# Shaping a minibinder for a Nudix hydrolase domain

An arginine on one of the target's strands meets a cluster of acidic side chains from the starting binder, with tyrosines and a phenylalanine close by. The target is a Nudix hydrolase domain-containing protein from Flavobacteriaceae, and the binder has 89 residues. All structures and binding outcomes here are computer predictions, with no laboratory measurement behind them.

Target sequence: MNLKIKSMKFKIILLLFSFVSLSLKAQEKKVTTFHRMLILNEKNELLVVKIKNQNIWVTPGLYQNTKQSIQEGMDSIAKTYGIKVSNIELRGIYGVKAPSKNYFSTRNLFVMKTKSKHSKLPEIIDKAEWVSIKESEKFINIPYVNWFIQDVFHNPKTIRFGTVEKQLIEGKLTSKIVEQFYNF

Starting binder: MTIEEAILKYMDLDDEDEKILRSAIKAAEDSGEEGAVLAAAKRVVVWVPEIDIDEIQGNPDNFKILDKLDAVKTDDELIAFLEDLKKRR

Predicted complex (target, then binder):
């Protein structure tokens, strides 16, 4: 007969307690890193692209994945437009958070150059335009994306830093700067 | 069932998401605008799984979700969409 029946009941209670504790810890924050590609041609025009079937303009970009280095990922995205990029510079690191969610996204803003014209579009993109940095604000219709882009280009000799917060208030997406943009 | 009931049934909402859903639906109902409830519900459906539209080109699976959601035009179509989304998980 097991001489440790009391010890086994104690271990079972500890196992159940550990299971409950593990379940509480399973609610982890979703943390991502997104690389936003600010591609300039020889006229210093920015590449802006329209998401297919959505009235949304942004710049090219990608999530950091487990299979590509940072530069390999950006080169692969450029290839989907039929362009090559060079002179890649990190110009900003911004946070986008949602305090009512377990969510934080780090947005790296890279400025880069191309001598190529786009020769094709990825499947999810239906339009692409080269526009002045000033005119890009009229195309890009996500407020904090414009804030980041304009902040980077208005501060050309520094790496910029800051944080934006998103909320869904009464069914409407809102955003605000919660860490004012500054030189890192 | 209502759109609100369907979201509660087919999506995994925490307590904060339930409050956000309730607030979104109430504001849309109070507006009196035709289609406002459906539009608000769609924004909640995007919000709960944290689909970021500005990052969408880096996530083709999320793009497919947004594309299908954009095609939804009625309450019954949204309910069917949510039911289908639940079955795929």
């Amino acid at each position: 007969m097991n001489l440790k029946i009391k010890s086994m009941k104690f271990k079972i209670i500890l196992l159940l307690f550990s299971f409950v504790s593990l379940s509480l810890k399973a609610q982890e924050k979703k943390v991502t890193t997104f690389h936003r590609m600010l591609i300039l041609n020889e006229k210093n025009e920015l590449l802006v692209v329209k998401i297919k079937n959505q009235n949304i303009w942004v710049t090219p970009g990608l999530y950091q994945n487990t299979k590509q280095s940072i530069q390999e990922g950006m080169d692969s995205i450029a290839k989907t437009y039929g362009i090559k990029v060079s002179n890649i510079e990190l110009r900003g690191i911004y946070g986008v958070k949602a305090p009512s969610k377990n969510y934080f996204s780090t947005r790296n803003l890279f400025v880069m150059k191309t001598k190529s014209k786009h020769s094709k579009l990825p499947e999810i993109i239906d339009k692409a335009e080269w526009v002045s940095i000033k005119e890009s604000e009229k195309f890009i219709n996500i407020p904090y994306v414009n804030w980041f882009i304009q902040d980077v280009f208005h501060n050309p000799k520094t790496i910029r830093f800051g944080t934006v917060e998103k909320q869904l208030i009464e069914g409407k997406l809102t955003s605000k700067i919660v860490e004012q943009f500054y030189n890192f | 069932m209502t759109i609100e009931e369907a979201i509660l049934k087919y999506m995994d909402l925490d307590d904060e998401d339930e409050k956000i859903l309730r607030s979104a639906i109430k504001a849309a109902e109070d507006s009196g605008e035709e289609g406002a409830v459906l539009a608000a519900a769609k924004r909640v459906v995007v919000w709960v799984p944290e689909i970021d539209i500005d990052e969408i080109q880096g996530n083709p699976d999320n793009f497919k979700i947004l594309d299908k959601l954009d095609a939804v035009k009625t309450d019954d179509e949204l309910i069917a969409f949510l039911e289908d989304l639940k079955k795929r998980r």

That arginine is the target's R107, which forms salt bridges with D52, D54 and E55 in the binder's loop between helices 3 and 4. On one side of the loop, binder W47 rests against a patch that includes target L168 and L173. On the other, binder F63 lies against target I51, K52 and I124. Each mutant is compared with the current lead, initially this starting binder, and every mutation is in the binder.

## Mutant 1

What happens with R43→S in helix 3 and E55→L in the loop?

The pair is predicted to be very harmful. In the lead, R43 hydrogen-bonds to the backbone of target G171. E55 lies against target F34 and Y63, hydrogen-bonds to Y63 and S105, and pairs with R107. Serine is probably too short to replace the arginine, and leucine cannot make polar bonds through its side chain. The mutant has no reliable placement on the target, so its contacts are unknown and neither mutation can be singled out. The starting binder stays.

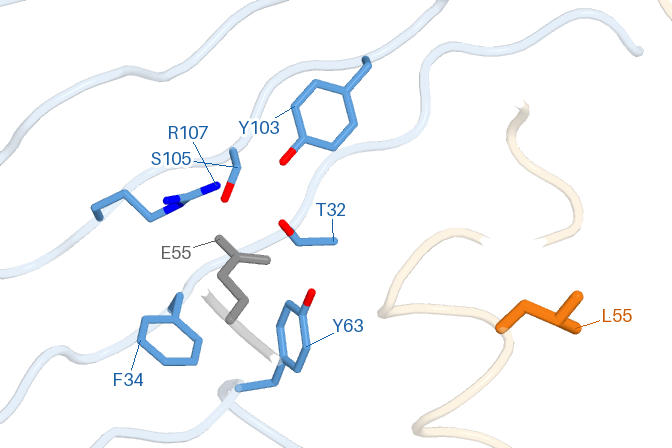
E55→L near target F34, Y63, S105 and R107, with the mutant laid onto the earlier design's pose (old side chain gray, new one orange, target residues blue). These views use one predicted model apiece and draw its polar contacts as dashes; the discussion ignores those that don't recur across predictions.

## Mutant 2

How does the binder fare with E55→A in the loop and R88→S in helix 5?

This combination is predicted to be very helpful. A55 gives up the glutamate's hydrogen bonds and salt bridge but still touches target F34 and Y63. Nearby, binder Q57 trades target P60 and I124 for F34 and V58, while binder N59 eases away from Y63.

Position 88 has no lasting contact before or after, making position 55 the likelier cause, though it is not tested alone. Burying a carboxylate beside aromatic rings may cost more than its bonds repay, especially when binder D52 and D54 already pair with target R107. Both mutations enter the current lead.

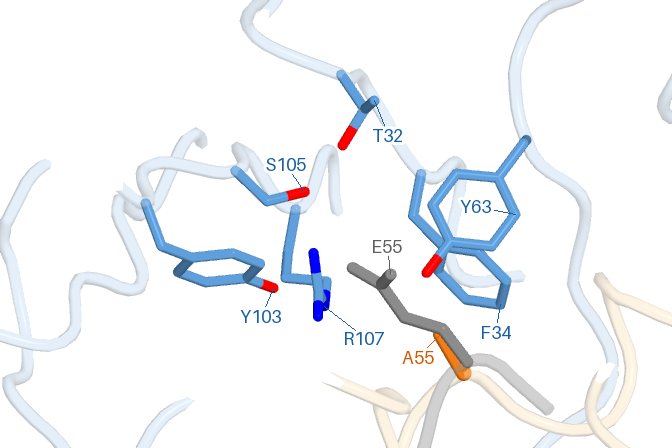
E55→A beside target F34, Y63, S105 and R107.

## Mutant 3

What follows from E16→T in helix 2 and F63→R in helix 4?

A strongly harmful effect is predicted. T16 touches target S100 just as the glutamate does. R63, however, keeps only target I124, losing the ring's contacts with I51 and K52. The binder shifts, bringing its W47 to target P99 and its I53 to I142, and drawing Q57 off V58. A positive charge plausibly suits this largely nonpolar patch beside a lysine poorly, although T16 may contribute. Neither mutation is kept.

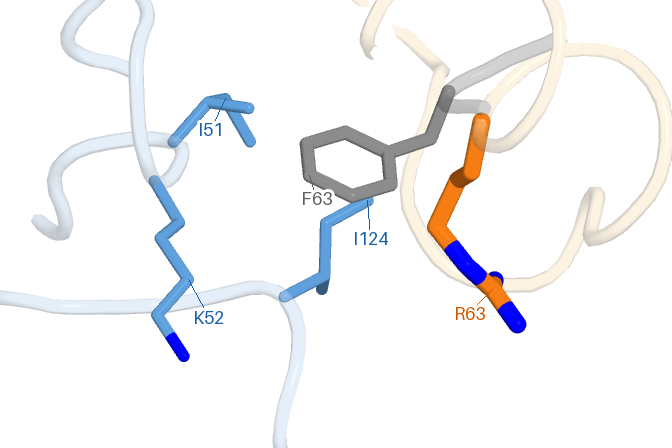
F63→R near target I51, K52 and I124.

## Mutant 4

What do the loop mutations E50→P and A55→I do?

They are predicted to be severely harmful. The lead's E50 forms a salt bridge with target K29 and lies along K101 and Y103. Proline removes that charge and restricts the backbone, while branched isoleucine may crowd target F34 and Y63, where alanine fits. Either could explain why no dependable complex emerges. The lead is unchanged.

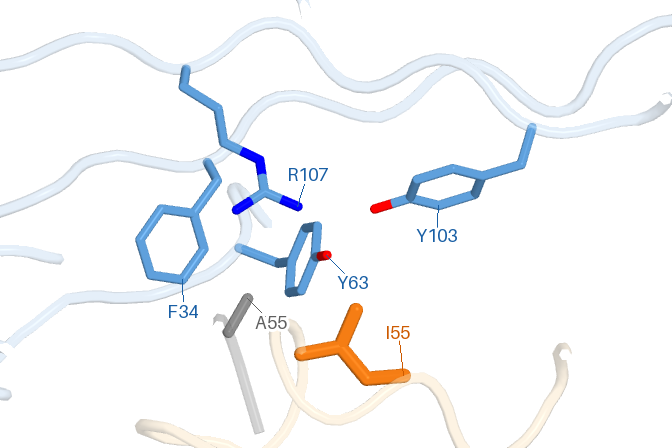
A55→I beside target F34, Y63, Y103 and R107.

## Mutant 5

And A55→M in the loop, with D67→Y in helix 4?

These prove very harmful in the prediction. M55 retains target F34 and Y63 and extends to R107, but binder D52 loses its hydrogen bond to Y63, and binder Q57 leaves F34 and V58. Y67 merely leans on target N53, to which the aspartate hydrogen-bonds. The longer side chain at 55 may push its neighbors out of place, though the lost bond at 67 could matter too. Both are dropped.

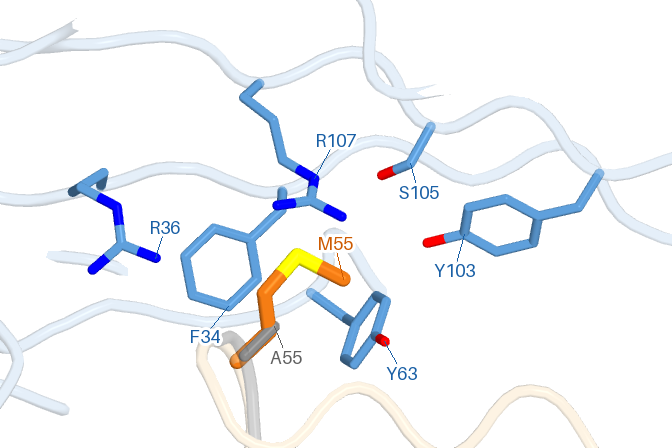
A55→M among target F34, Y63, S105 and R107.

## Mutant 6

What comes of E16→D in helix 2 and D52→Q in the loop?

The predicted result is highly harmful, leaving no trustworthy binding arrangement. In the lead, E16 only rests against target S100, whereas D52 hydrogen-bonds to target Y63 and Y103 and pairs with R107 and K166. Glutamine is longer and neutral, so it cannot supply those salt bridges. That makes it the stronger suspect, without clearing D16. The lead stands.

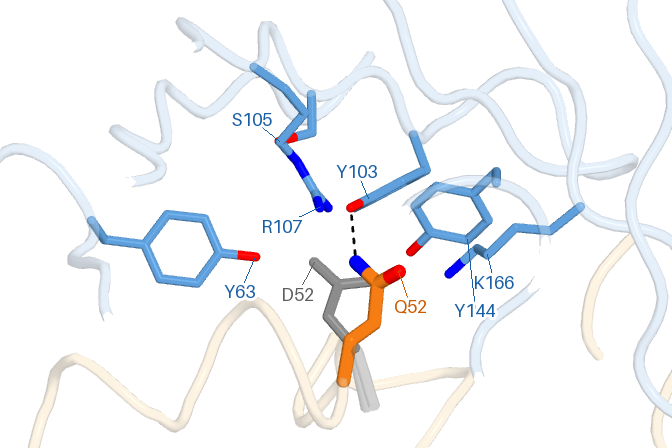
D52→Q among target Y63, Y103, R107 and K166.

## Mutant 7

How do E50→M in the loop and F63→D in helix 4 play out?

Together they are predicted to be very harmful. Methionine removes a negative charge near target K29 and K101, while aspartate puts one where a ring covers target I51 and I124. Both look like chemical mismatches, but the mutant's position is too uncertain to show which matters more. Neither goes forward.

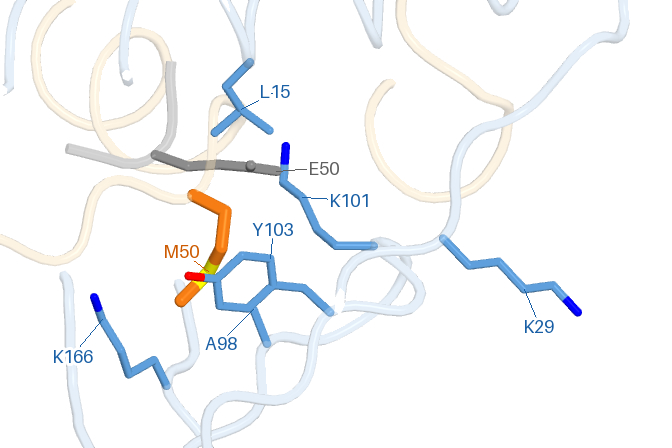
E50→M near target K29, K101 and Y103.

## Mutant 8

What is the effect of I56→Y and G58→V, both in the loop?

It is predicted to be strongly harmful. Y56 loses the isoleucine's contact with target I51 and only grazes V58. The binder's new valine just brushes target Y63, much as the glycine does. Binder D52 loses its salt bridge to target K166 and its packing against Y103, and binder Q57 leaves F34. New hydrogen bonds from binder D67 and D70 to target Q54 do not compensate. Added bulk, or the loss of glycine's flexibility, may distort the loop. The lead remains.

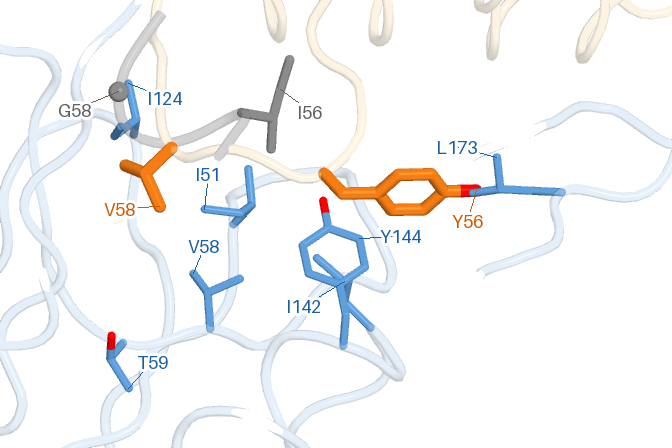
I56→Y and G58→V with target I51, V58, T59 and I124, the old binder laid onto the new pose.

## Mutant 9

What about N59→S in the loop and F63→W in helix 4?

The pair is predicted to be harmless, with no clear gain. Position 59 skims target Y63 either way. W63 leaves target I51 but stays against K52 and I124, adding a hydrogen bond to the K52 backbone. The patch appears to accept a larger aromatic ring. The current lead is retained.

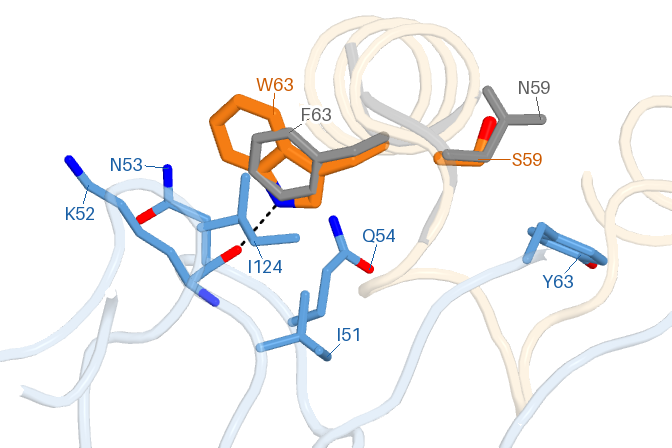
F63→W and N59→S with target I51, K52, Y63 and I124.

## Mutant 10

Where do R43→F in helix 3 and D67→S in helix 4 take the design?

They are predicted to be harmful. F43 finds target L168 and L173 but cannot make the arginine's hydrogen bond to the G171 backbone. S67 loses the bond to target N53 and makes only glancing contact with Q54. The new nonpolar contacts apparently fail to offset these polar losses, and both mutations are set aside.

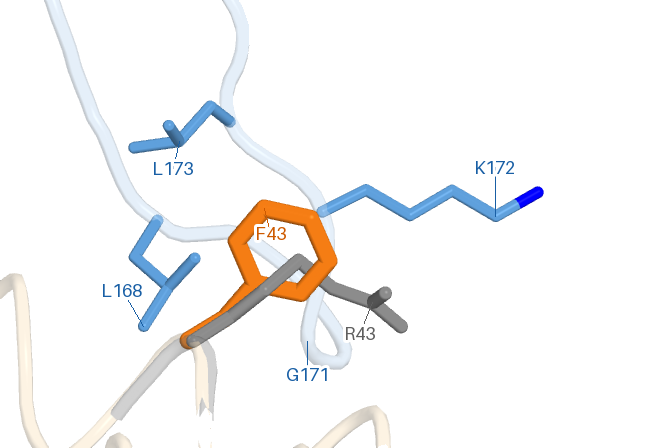
R43→F beside target L168, G171 and L173.

## Mutant 11

What results from D17→F in helix 2 and R43→K in helix 3?

The prediction marks these as very harmful. F17 exchanges a salt bridge with target K101 for contact with P99. K43 remains positive and still touches target G171, but lacks the backbone hydrogen bond. Helix 2 appears to resettle: binder I20 meets target P99, while E16 leaves S100 and A27 leaves E170. Just before that helix, binder D14 engages target S100 and K101, and in helix 3, W47 loses A98. Either missing polar bond could be responsible. The lead holds.

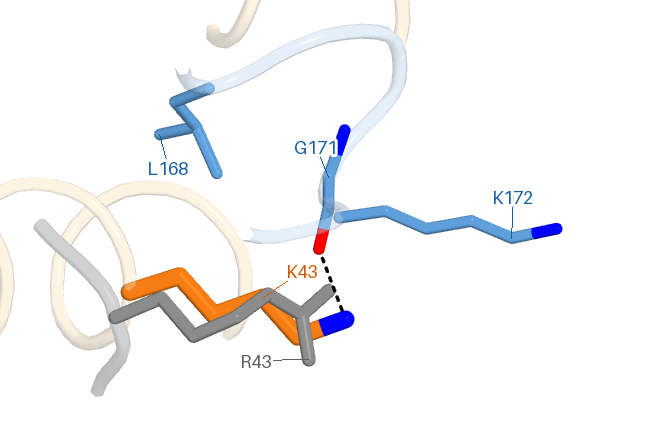
R43→K near target L168, G171 and K172.

## Mutant 12

How does the design respond to A40→N in helix 3 and D70→Q in helix 4?

This pair is predicted to be helpful. Where alanine makes no consistent contact, N40 hydrogen-bonds to the backbone of target E170 and rests against G171. Binder R43 keeps its bond to G171 but now lies along target K172, despite their like charges. Q70 touches target Q54, as the aspartate does. The added grip on exposed backbone is the more visible explanation, though Q70 may share the credit. Both join the current lead.

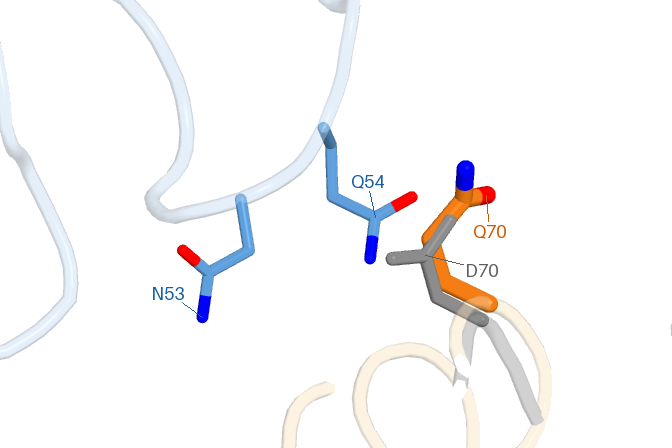
D70→Q beside target N53 and Q54.

## Mutant 13

What do R43→N in helix 3 and D84→E in helix 5 bring?

A severely harmful change is predicted, with no credible docking. Asparagine would remove the like-charge pairing with target K172, but is probably too short to reach the G171 backbone as arginine does. Since D84 has no stable contact in the lead and keeps its charge, position 43 is the likelier cause. Neither mutation is adopted.

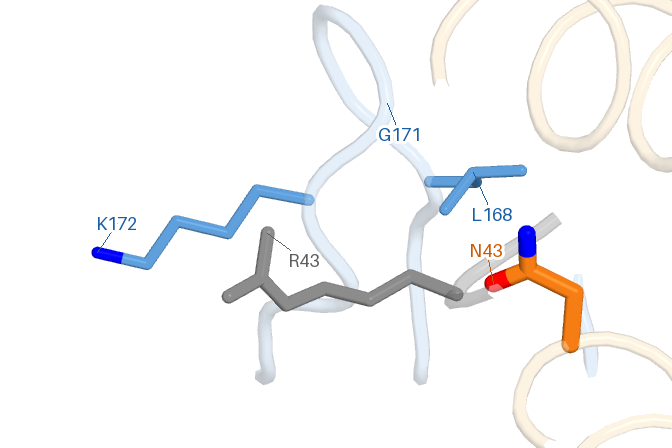
R43→N near target L168, G171 and K172.

## Mutant 14

What happens with S23→E in helix 2 and F63→Y in helix 4?

These are predicted to be harmless, leaving the design about level. Position 23 scarcely reaches target E170 in either form. The binder's new tyrosine preserves contact with target I51, K52 and I124 and hydrogen-bonds to the K52 backbone. As with tryptophan, keeping a ring seems to count for more than adding that bond. The lead is not replaced.

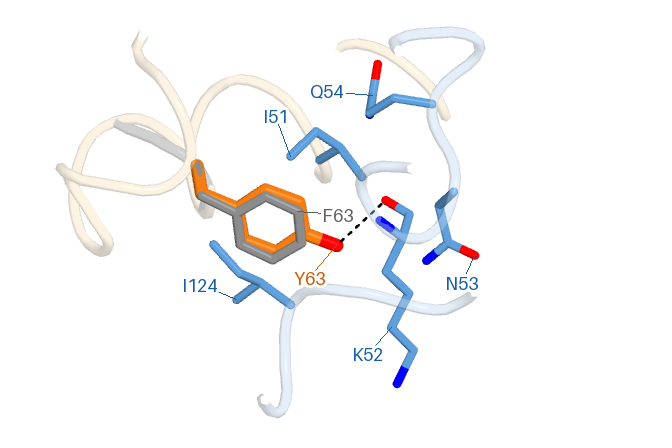
F63→Y against target I51, K52 and I124.

## Mutant 15

How do E16→H in helix 2 and N40→H in helix 3 fare?

Their predicted effect is harmless and essentially neutral. H16 stays against target S100 and adds a hydrogen bond to it. H40 reproduces the asparagine's contacts with target E170 and G171, suggesting that either donor can serve. Binder R43 moves from target K172 back against G171. None of this yields a clear advantage, so the lead stays.

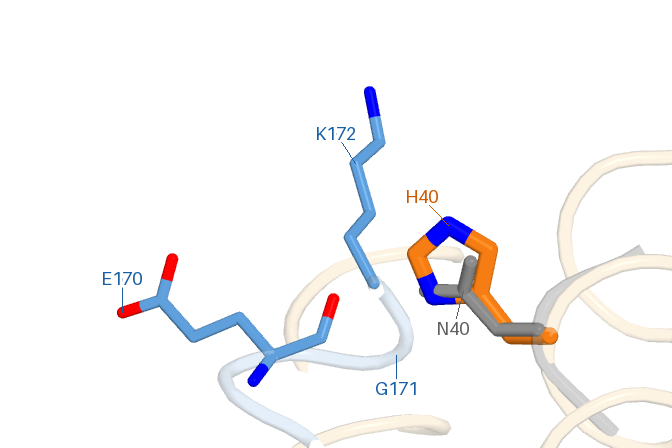
N40→H beside target E170, G171 and K172.

## What this target wants

The best design is mutant 12, carrying A40→N, E55→A, D70→Q and R88→S. It is predicted to bind far better than the starting binder, with a confidently modelled interface.

Final binder: MTIEEAILKYMDLDDEDEKILRSAIKAAEDSGEEGAVLANAKRVVVWVPEIDIDAIQGNPDNFKILDKLQAVKTDDELIAFLEDLKKSR

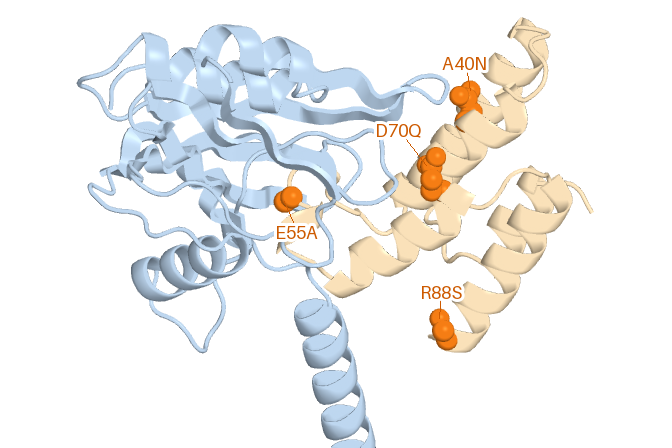
The final complex, with the target pale blue, the binder pale orange and side chains that differ from the start as orange spheres.

Because mutations come in pairs, preferences at single positions are inferences. At the center, the predictions favor an acidic but compact binder loop. D52 pairs with target R107 and K166, D54 with R36 and R107, and E50 lies along K101 and Y103. A small alanine suits position 55, against target F34 and Y63, and I56 and G58 are best left as they are. Binder W47 spreads across the patch around target L168 and L173, although neither it nor D54 is tested by mutation.

At the edges, the predictions favor an aromatic ring at binder position 63 and hydrogen bonds to the target's E170–G171 backbone, from asparagine or histidine at 40 and arginine at 43. They also support keeping binder D17 for target K101 and D67 for target N53. They disfavor a charge at 63, extra bulk at 55, 56 or 58, loss of the acids at 50 and 52, and every tested replacement of R43.